Student: The target is a DUF1659 domain-containing protein from Clostridium: MINSTAMKSTLAIKYVAGQDEGGKDILKTQRLGSVKTAATDENMFLVAAALGSLLLNPSVEVRRENENLIVSE

The starting nanobody, numbered sequentially like the target, is: QVQLVESGGGLVQAGDSLRLSCAASGLTFSKYLMGWFRQAPGREREFVASIVGSDGFTYGTDSVKGRFAISRDNAKNTMYLQMNSLKPEDTAVYYCAAVLLRRPTPRNAYWGQGTQVTVSS

Structure prediction before any mutation:
């Protein structure tokens, strides 16, 4: 039997870090590791907005990245 | 009115531990995202760890994974950063910050004055 076990979740925040020579946004991604309790997508989105406010770097996209262990039992 | 005061910084050797505290007045932690940031000379301020005051969910950067732990005591309006296995690259001024989670704008964000952590090799 093949099973998949969730090992961690990572909150990935894409934000505007500046502009290039042509005035286009330079985008960077900050990753916040290990959501150890079941955080909702809403809470993660609010956390991303809060961090953007503190760093004055508006977020443009918020993702949850999951890592699973896949094993045969 | 709102005031965040860091303490617990100092000079230590690599491998040592420190515990930073951030005492808050004029706000109720349960309504805020609380966080630790750091800035080394000549570098941009960077995120270290945060905790959501209402539910205690924590988030942390990979560079400190397994070494630093954030916590809070809502009854004392105090947030903590336990820093273990310190490395010279952890040398920085550490700032605590808070932002109202329900309205996360710069006007509802607050910063402490910082506490110096120096880790010698």
């Amino acid at each position: 039997m093949i099973n998949s076990t969730a090992m961690k979740s990572t909150l990935a925040i894409k934000y505007v870090a500046g502009q290039d020579e042509g005035g286009k946004d330079i985008l960077k991604t900050q990753r916040l590791g290990s959501v150890k309790t079941a955080a909702t997508d809403e809470n993660m989105f609010l956390v991303a907005a809060a961090l953007g406010s503190l760093l004055l770097n508006p977020s443009v996209e918020v993702r949850r990245e999951n890592e699973n262990l896949i094993v045969s039992e | 009115q709102v005031q965040l005061v860091e303490s617990g910084g100092g000079l230590v050797q690599a491998g040592d531990s420190l515990r930073l505290s951030c005492a808050a007045s004029g706000l109720t932690f349960s309504k805020y995202l609380m966080g630790w940031f750091r800035q080394a000379p000549g570098r941009e301020r960077e995120f270290v760890a945060s905790i959501v005051g209402s539910d205690g969910f924590t988030y942390g950067t990979d560079s400190v994974k397994g070494r630093f732990a954030i916590s809070r005591d809502n009854a004392k309006n105090t947030m903590y950063l336990q820093m273990n296995s310190l490395k010279p690259e952890d040398t920085a001024v550490y700032y605590c910050a808070a932002v109202l989670l329900r309205r996360p704008t710069p006007r509802n964000a607050y910063w402490g004055q910082g506490t110096q952590v120096t880790v010698s090799s």

Tutor: Every structure and effect on binding here is computed, not measured.

Student: What happens in the first round, with the binder's Phe57 to Gln in CDR2 and Ala109 to Asn in CDR3?

Tutor: The pair is predicted to strengthen binding and becomes the parent, the design that later mutations build on. Ala109 only grazes target Leu54, whereas Asn rests against it and hydrogen-bonds to target Ser53. Gln57 keeps target Ala39 but lets go of Ala38. Neither mutation can be credited alone.

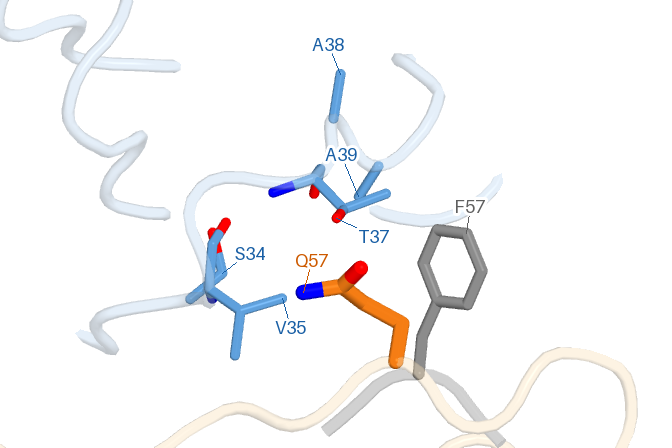
Phe57 to Gln near target Ala38 and Ala39, with the old side chain gray, the new one orange and target residues blue. These views use one predicted model apiece and draw its polar contacts as dashes; a bond that most other predictions lack is treated as absent in the text.

Student: What about Tyr59 to Arg, in CDR2?

Tutor: Computed binding falls sharply, so the parent stays. Tyr59 lies against target Leu11, Leu32 and Val47, while the Arg variant has no reliable placement. A charged group probably suits that hydrophobic patch poorly.

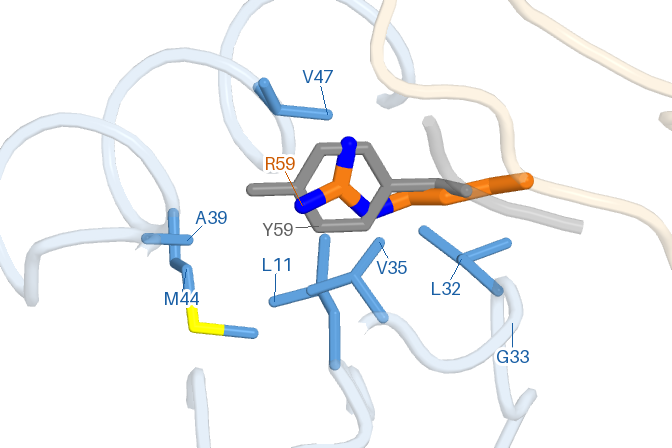
Tyr59 to Arg, with target Leu11, Leu32 and Val47.

Student: And Tyr59 to Ile with Pro104 to Ser, in CDR3?

Tutor: This scores below the parent and is dropped. Ile touches target Leu32, Gly33 and Val35 but misses Leu11 and Val47. Ser104 loses proline's contacts with target Ala49 and Ala50 and its backbone hydrogen bond to Ser53. Either loss could matter.

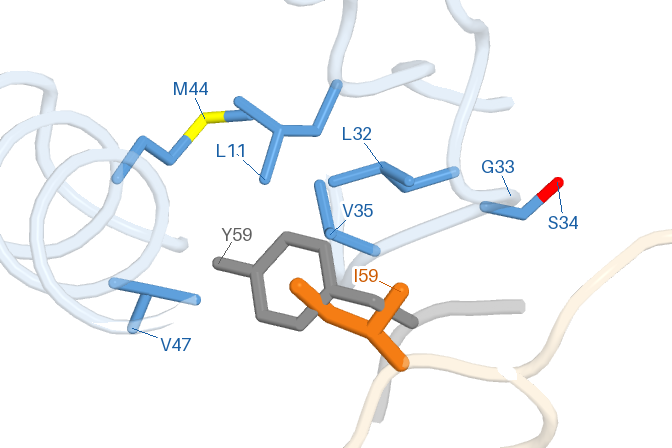
Tyr59 to Ile, with target Leu32, Gly33 and Val35.

Student: How do Thr58 to Leu in CDR2 and Arg102 to Glu in CDR3 fare?

Tutor: Computed binding is about the same, and the parent is kept. Leu58 reaches target Val35, where Thr has no lasting contact. Glu102 gives up arginine's salt bridge to target Glu42 and its contact with Leu46. The effects may cancel, or both may be small.

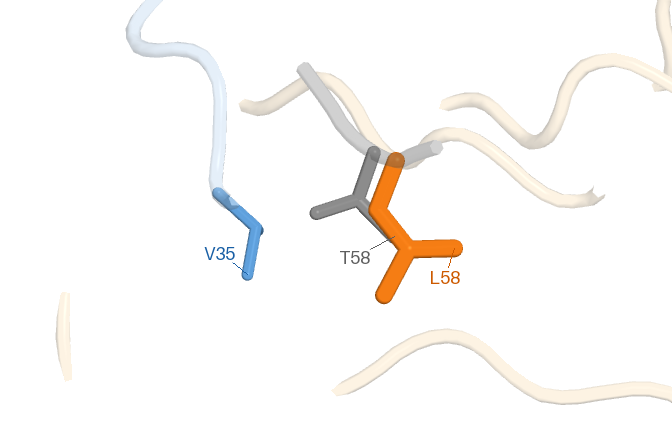
Thr58 to Leu beside target Val35.

Student: Next is Tyr59 to Gln with Asn109 to Tyr.

Tutor: They are predicted to destabilize the complex greatly and are discarded. With no dependable binding arrangement, there are no new contacts to read. The mutations remove both the ring on the target's hydrophobic patch and the amide bonded to target Ser53.

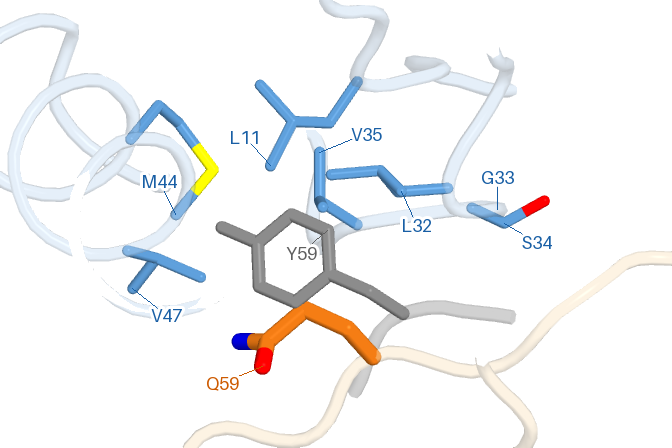
Tyr59 to Gln, with target Leu11, Leu32 and Val47.

Student: What does Tyr59 to Val do alone?

Tutor: It is predicted to weaken binding, so Tyr stays. Val retains only target Leu32, losing Leu11 and Val47. Being hydrophobic is apparently not enough without the ring's reach.

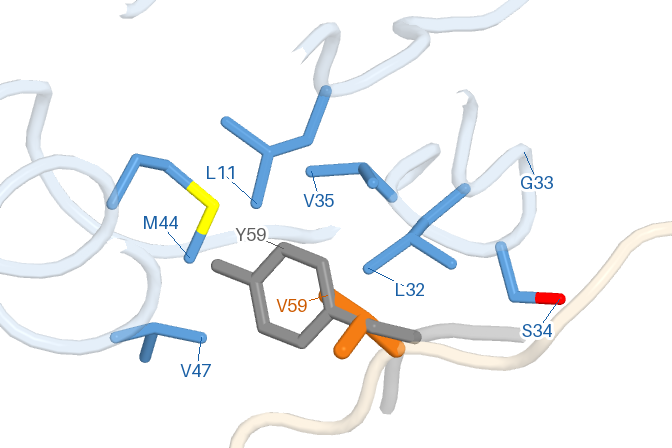
Tyr59 to Val, with target Leu11, Leu32 and Val47.

Student: And Leu33 to Phe in CDR1, with Gly56 to Pro in CDR2?

Tutor: Computed binding goes up, making this the new parent. Phe keeps leucine's contacts with Val47, Ala50 and Leu51 on the target's helix and adds Leu54, plausibly covering more of that nonpolar face. Position 56 has no persistent target contact either way, but proline may stiffen the loop, so the credit is uncertain.

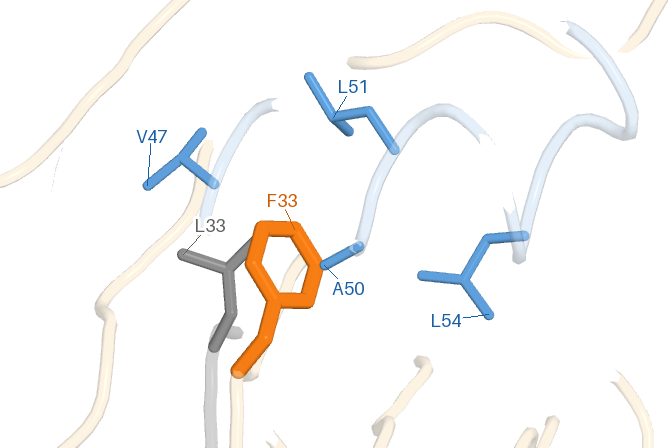
Leu33 to Phe, with target Val47, Ala50, Leu51 and Leu54.

Student: What about Ala98 to Ile and Asn109 to Ser, both in CDR3?

Tutor: The design scores level with the parent and is not adopted. Position 98 only brushes target Leu54, before and after. Ser109 loses the hydrogen bonds to target Ser53, which suggests they contribute less than their appearance implies.

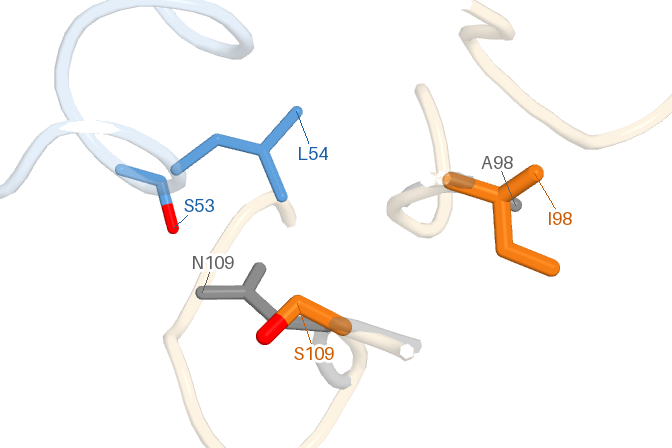
Asn109 to Ser and Ala98 to Ile, with target Ser53 and Leu54.

Student: How about Gln57 to Arg with Leu101 to Ile, in CDR3?

Tutor: Predicted binding is much weaker, and both are rejected. In this parent, Gln57 touches target Val35 and Ala39 and hydrogen-bonds to the backbone of Lys36. Arg retains only Ala39, and binder Arg102 also loses its salt bridge to target Glu42. Position 101 meets target Leu46 either way, so suspicion falls on Arg57, without proof.

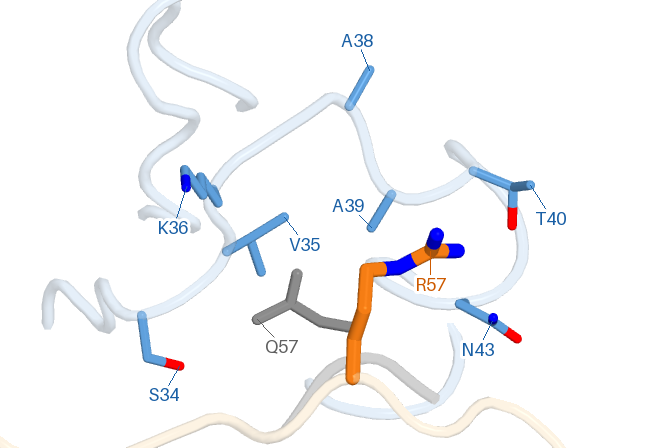
Gln57 to Arg, with target Val35, Lys36 and Ala39.

Student: And Tyr59 to Glu?

Tutor: It scores below the parent, which stands. Tyr now spans target Leu11, Leu32, Val35, Met44 and Val47, and Glu trades all of that for a hydrogen bond to Gln30. Binder Asp55 also parts from target Asn43. A polar contact seems a poor substitute for covering the patch.

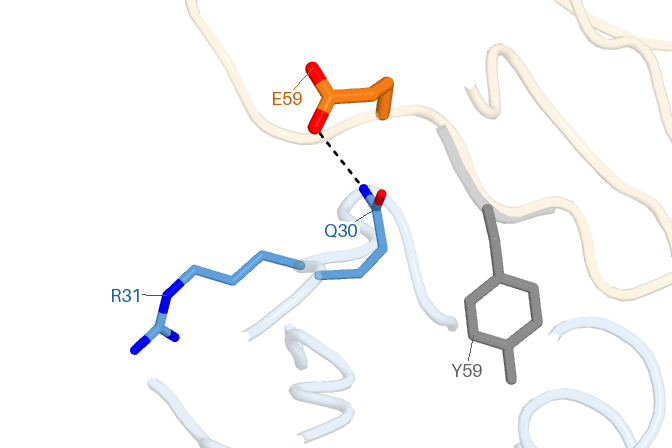
Tyr59 to Glu near target Gln30 and Arg31, with the old binder overlaid on the new pose.

Student: What does Val52 to Ile do in CDR2?

Tutor: It is predicted to stabilize the complex and is carried forward. Val touches only target Val47, while Ile also reaches Asn43 and Leu46. Although binder Leu101 loses target Leu46, the extra carbon probably fills space along the helix.

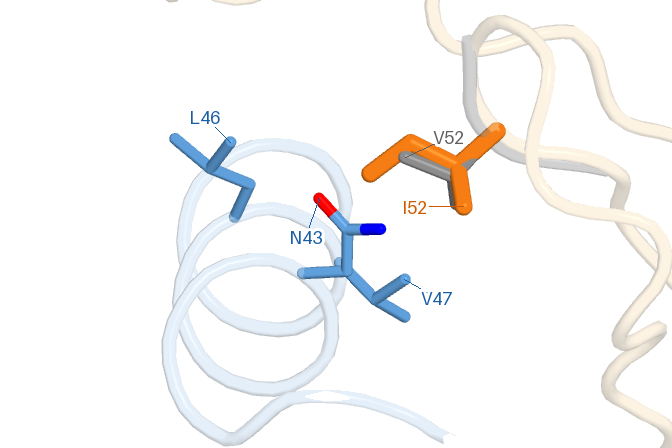
Val52 to Ile, with target Asn43, Leu46 and Val47.

Student: Now Phe33 to Ile, with Pro106 to Ser in CDR3.

Tutor: The pair scores far below the parent and is set aside. Ile touches target Leu46 and Ala50 but abandons Val47, Leu51 and Leu54. Ser106 makes a backbone hydrogen bond to target Ser53, which Pro scarcely meets, while binder Pro104 loses its own. Lost helix coverage is a plausible cause, though a looser loop could contribute.

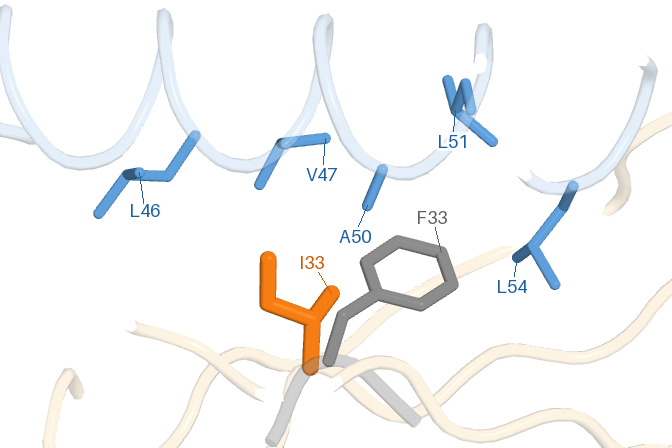
Phe33 to Ile, with target Leu46, Val47, Ala50, Leu51 and Leu54.

Student: And Ile52 to Met with Asn109 to Ala?

Tutor: Computed binding rises, giving a new parent. Met touches the same target residues as Ile: Asn43, Leu46 and Val47. Ala109 gives up the hydrogen bonds to target Ser53, and binder Pro106 gains target Leu56. Flexible Met may fit more comfortably, but the contacts do not clearly explain the gain.

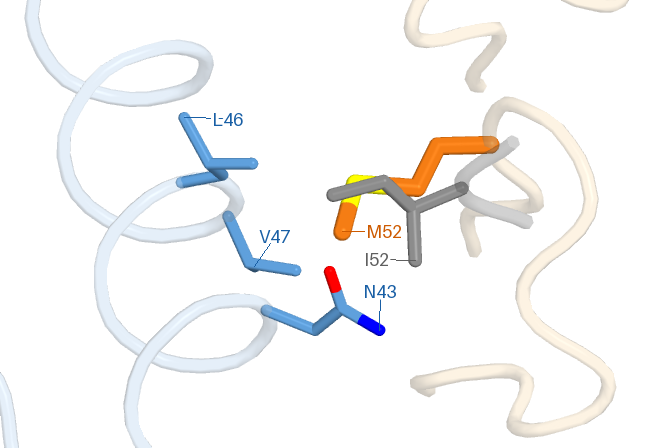
Ile52 to Met, with target Asn43, Leu46 and Val47.

Student: What about Pro104 to Tyr?

Tutor: Computed binding goes down, so Pro remains. Tyr hydrogen-bonds to target Glu42 and lies against Phe45 and Leu46, but loses Ala49 and the backbone bond to Ser53. Binder Val99 and Pro106 also slip off target Ala50 and Leu56, respectively. Proline may hold CDR3 in a shape worth more than the new contacts.

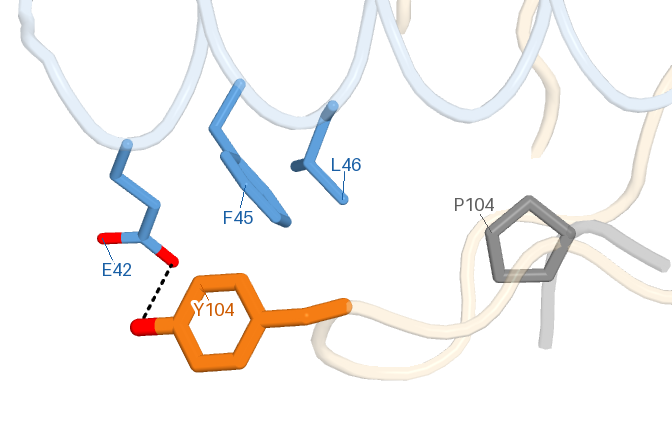
Pro104 to Tyr near target Glu42, Phe45 and Leu46, with the old binder overlaid on the new pose.

Student: And Phe33 to Trp?

Tutor: It is predicted to weaken binding severely and is not kept. Trp meets the same target residues, Val47, Ala50, Leu51 and Leu54, so those contacts do not explain the drop. Binder Tyr59 loses target Leu32, hinting that the larger ring disturbs the fit nearby.

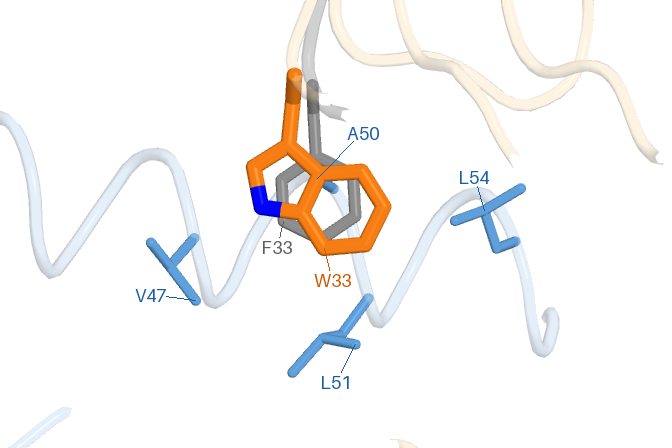
Phe33 to Trp, with target Val47, Ala50, Leu51 and Leu54.

Student: What happens with Asp55 to Ser in CDR2 and Pro106 to Lys?

Tutor: They are predicted to destabilize the complex markedly, leaving the parent unchanged. Ser55 loses aspartate's hydrogen bond to target Asn43, and binder Gln57 detaches from target Val35 and Lys36. Lys106 keeps target Leu56 but loses Ser53. Both loops give up contacts, so the blame cannot be divided.

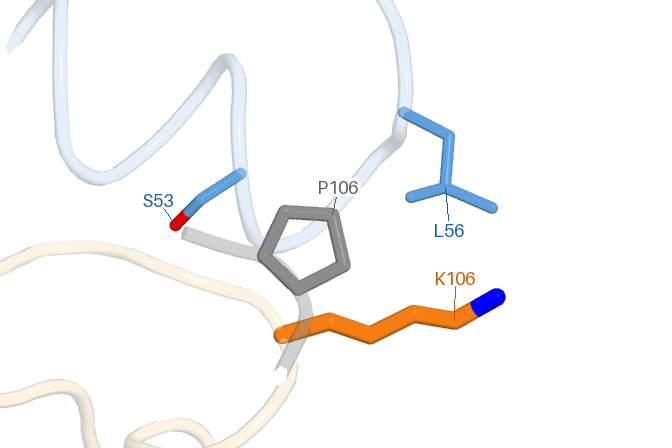
Pro106 to Lys, with target Ser53 and Leu56.

Student: Which design comes out best overall?

Tutor: The parent from the Met52 round, which scores far above the start and has a confidently predicted interface. It carries Leu33 to Phe, Val52 to Met, Gly56 to Pro and Phe57 to Gln, with position 109 back at Ala.

Its sequence is: QVQLVESGGGLVQAGDSLRLSCAASGLTFSKYFMGWFRQAPGREREFVASIMGSDPQTYGTDSVKGRFAISRDNAKNTMYLQMNSLKPEDTAVYYCAAVLLRRPTPRNAYWGQGTQVTVSS

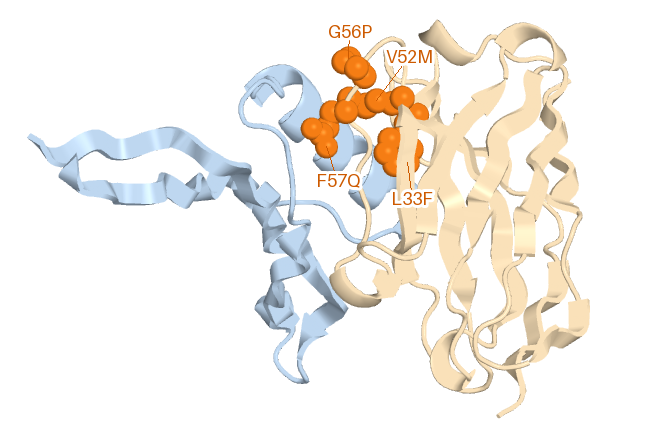
The final complex, with the target pale blue, the binder pale orange and side chains that differ from the start as orange spheres.

Student: So what does this target want from a binder?

Tutor: The predictions favor well-fitted hydrophobic cover for its helix and the neighboring patch. On the binder, that means Tyr59 across target Leu11, Leu32, Val35, Met44 and Val47, Phe33 on target Val47, Ala50, Leu51 and Leu54, and Met or Ile at 52 beside target Leu46. The binder's framework residues Phe37, Phe47 and Trp111, along with Ala97 and Val99, extend that cover, though none is varied here.

Around the edge, the favored design has Asp55 bonded to target Asn43, Gln57 bonded to the backbone of target Lys36, and prolines at 104 and 106 near target Ser53. Most evidence for these comes from paired mutations. Position 109 appears not to need a hydrogen bond.

The predictions argue against smaller or charged side chains at binder position 59, Trp at 33 and Tyr at 104. Less certainly, they also disfavor Ile at 33 and Arg at 57.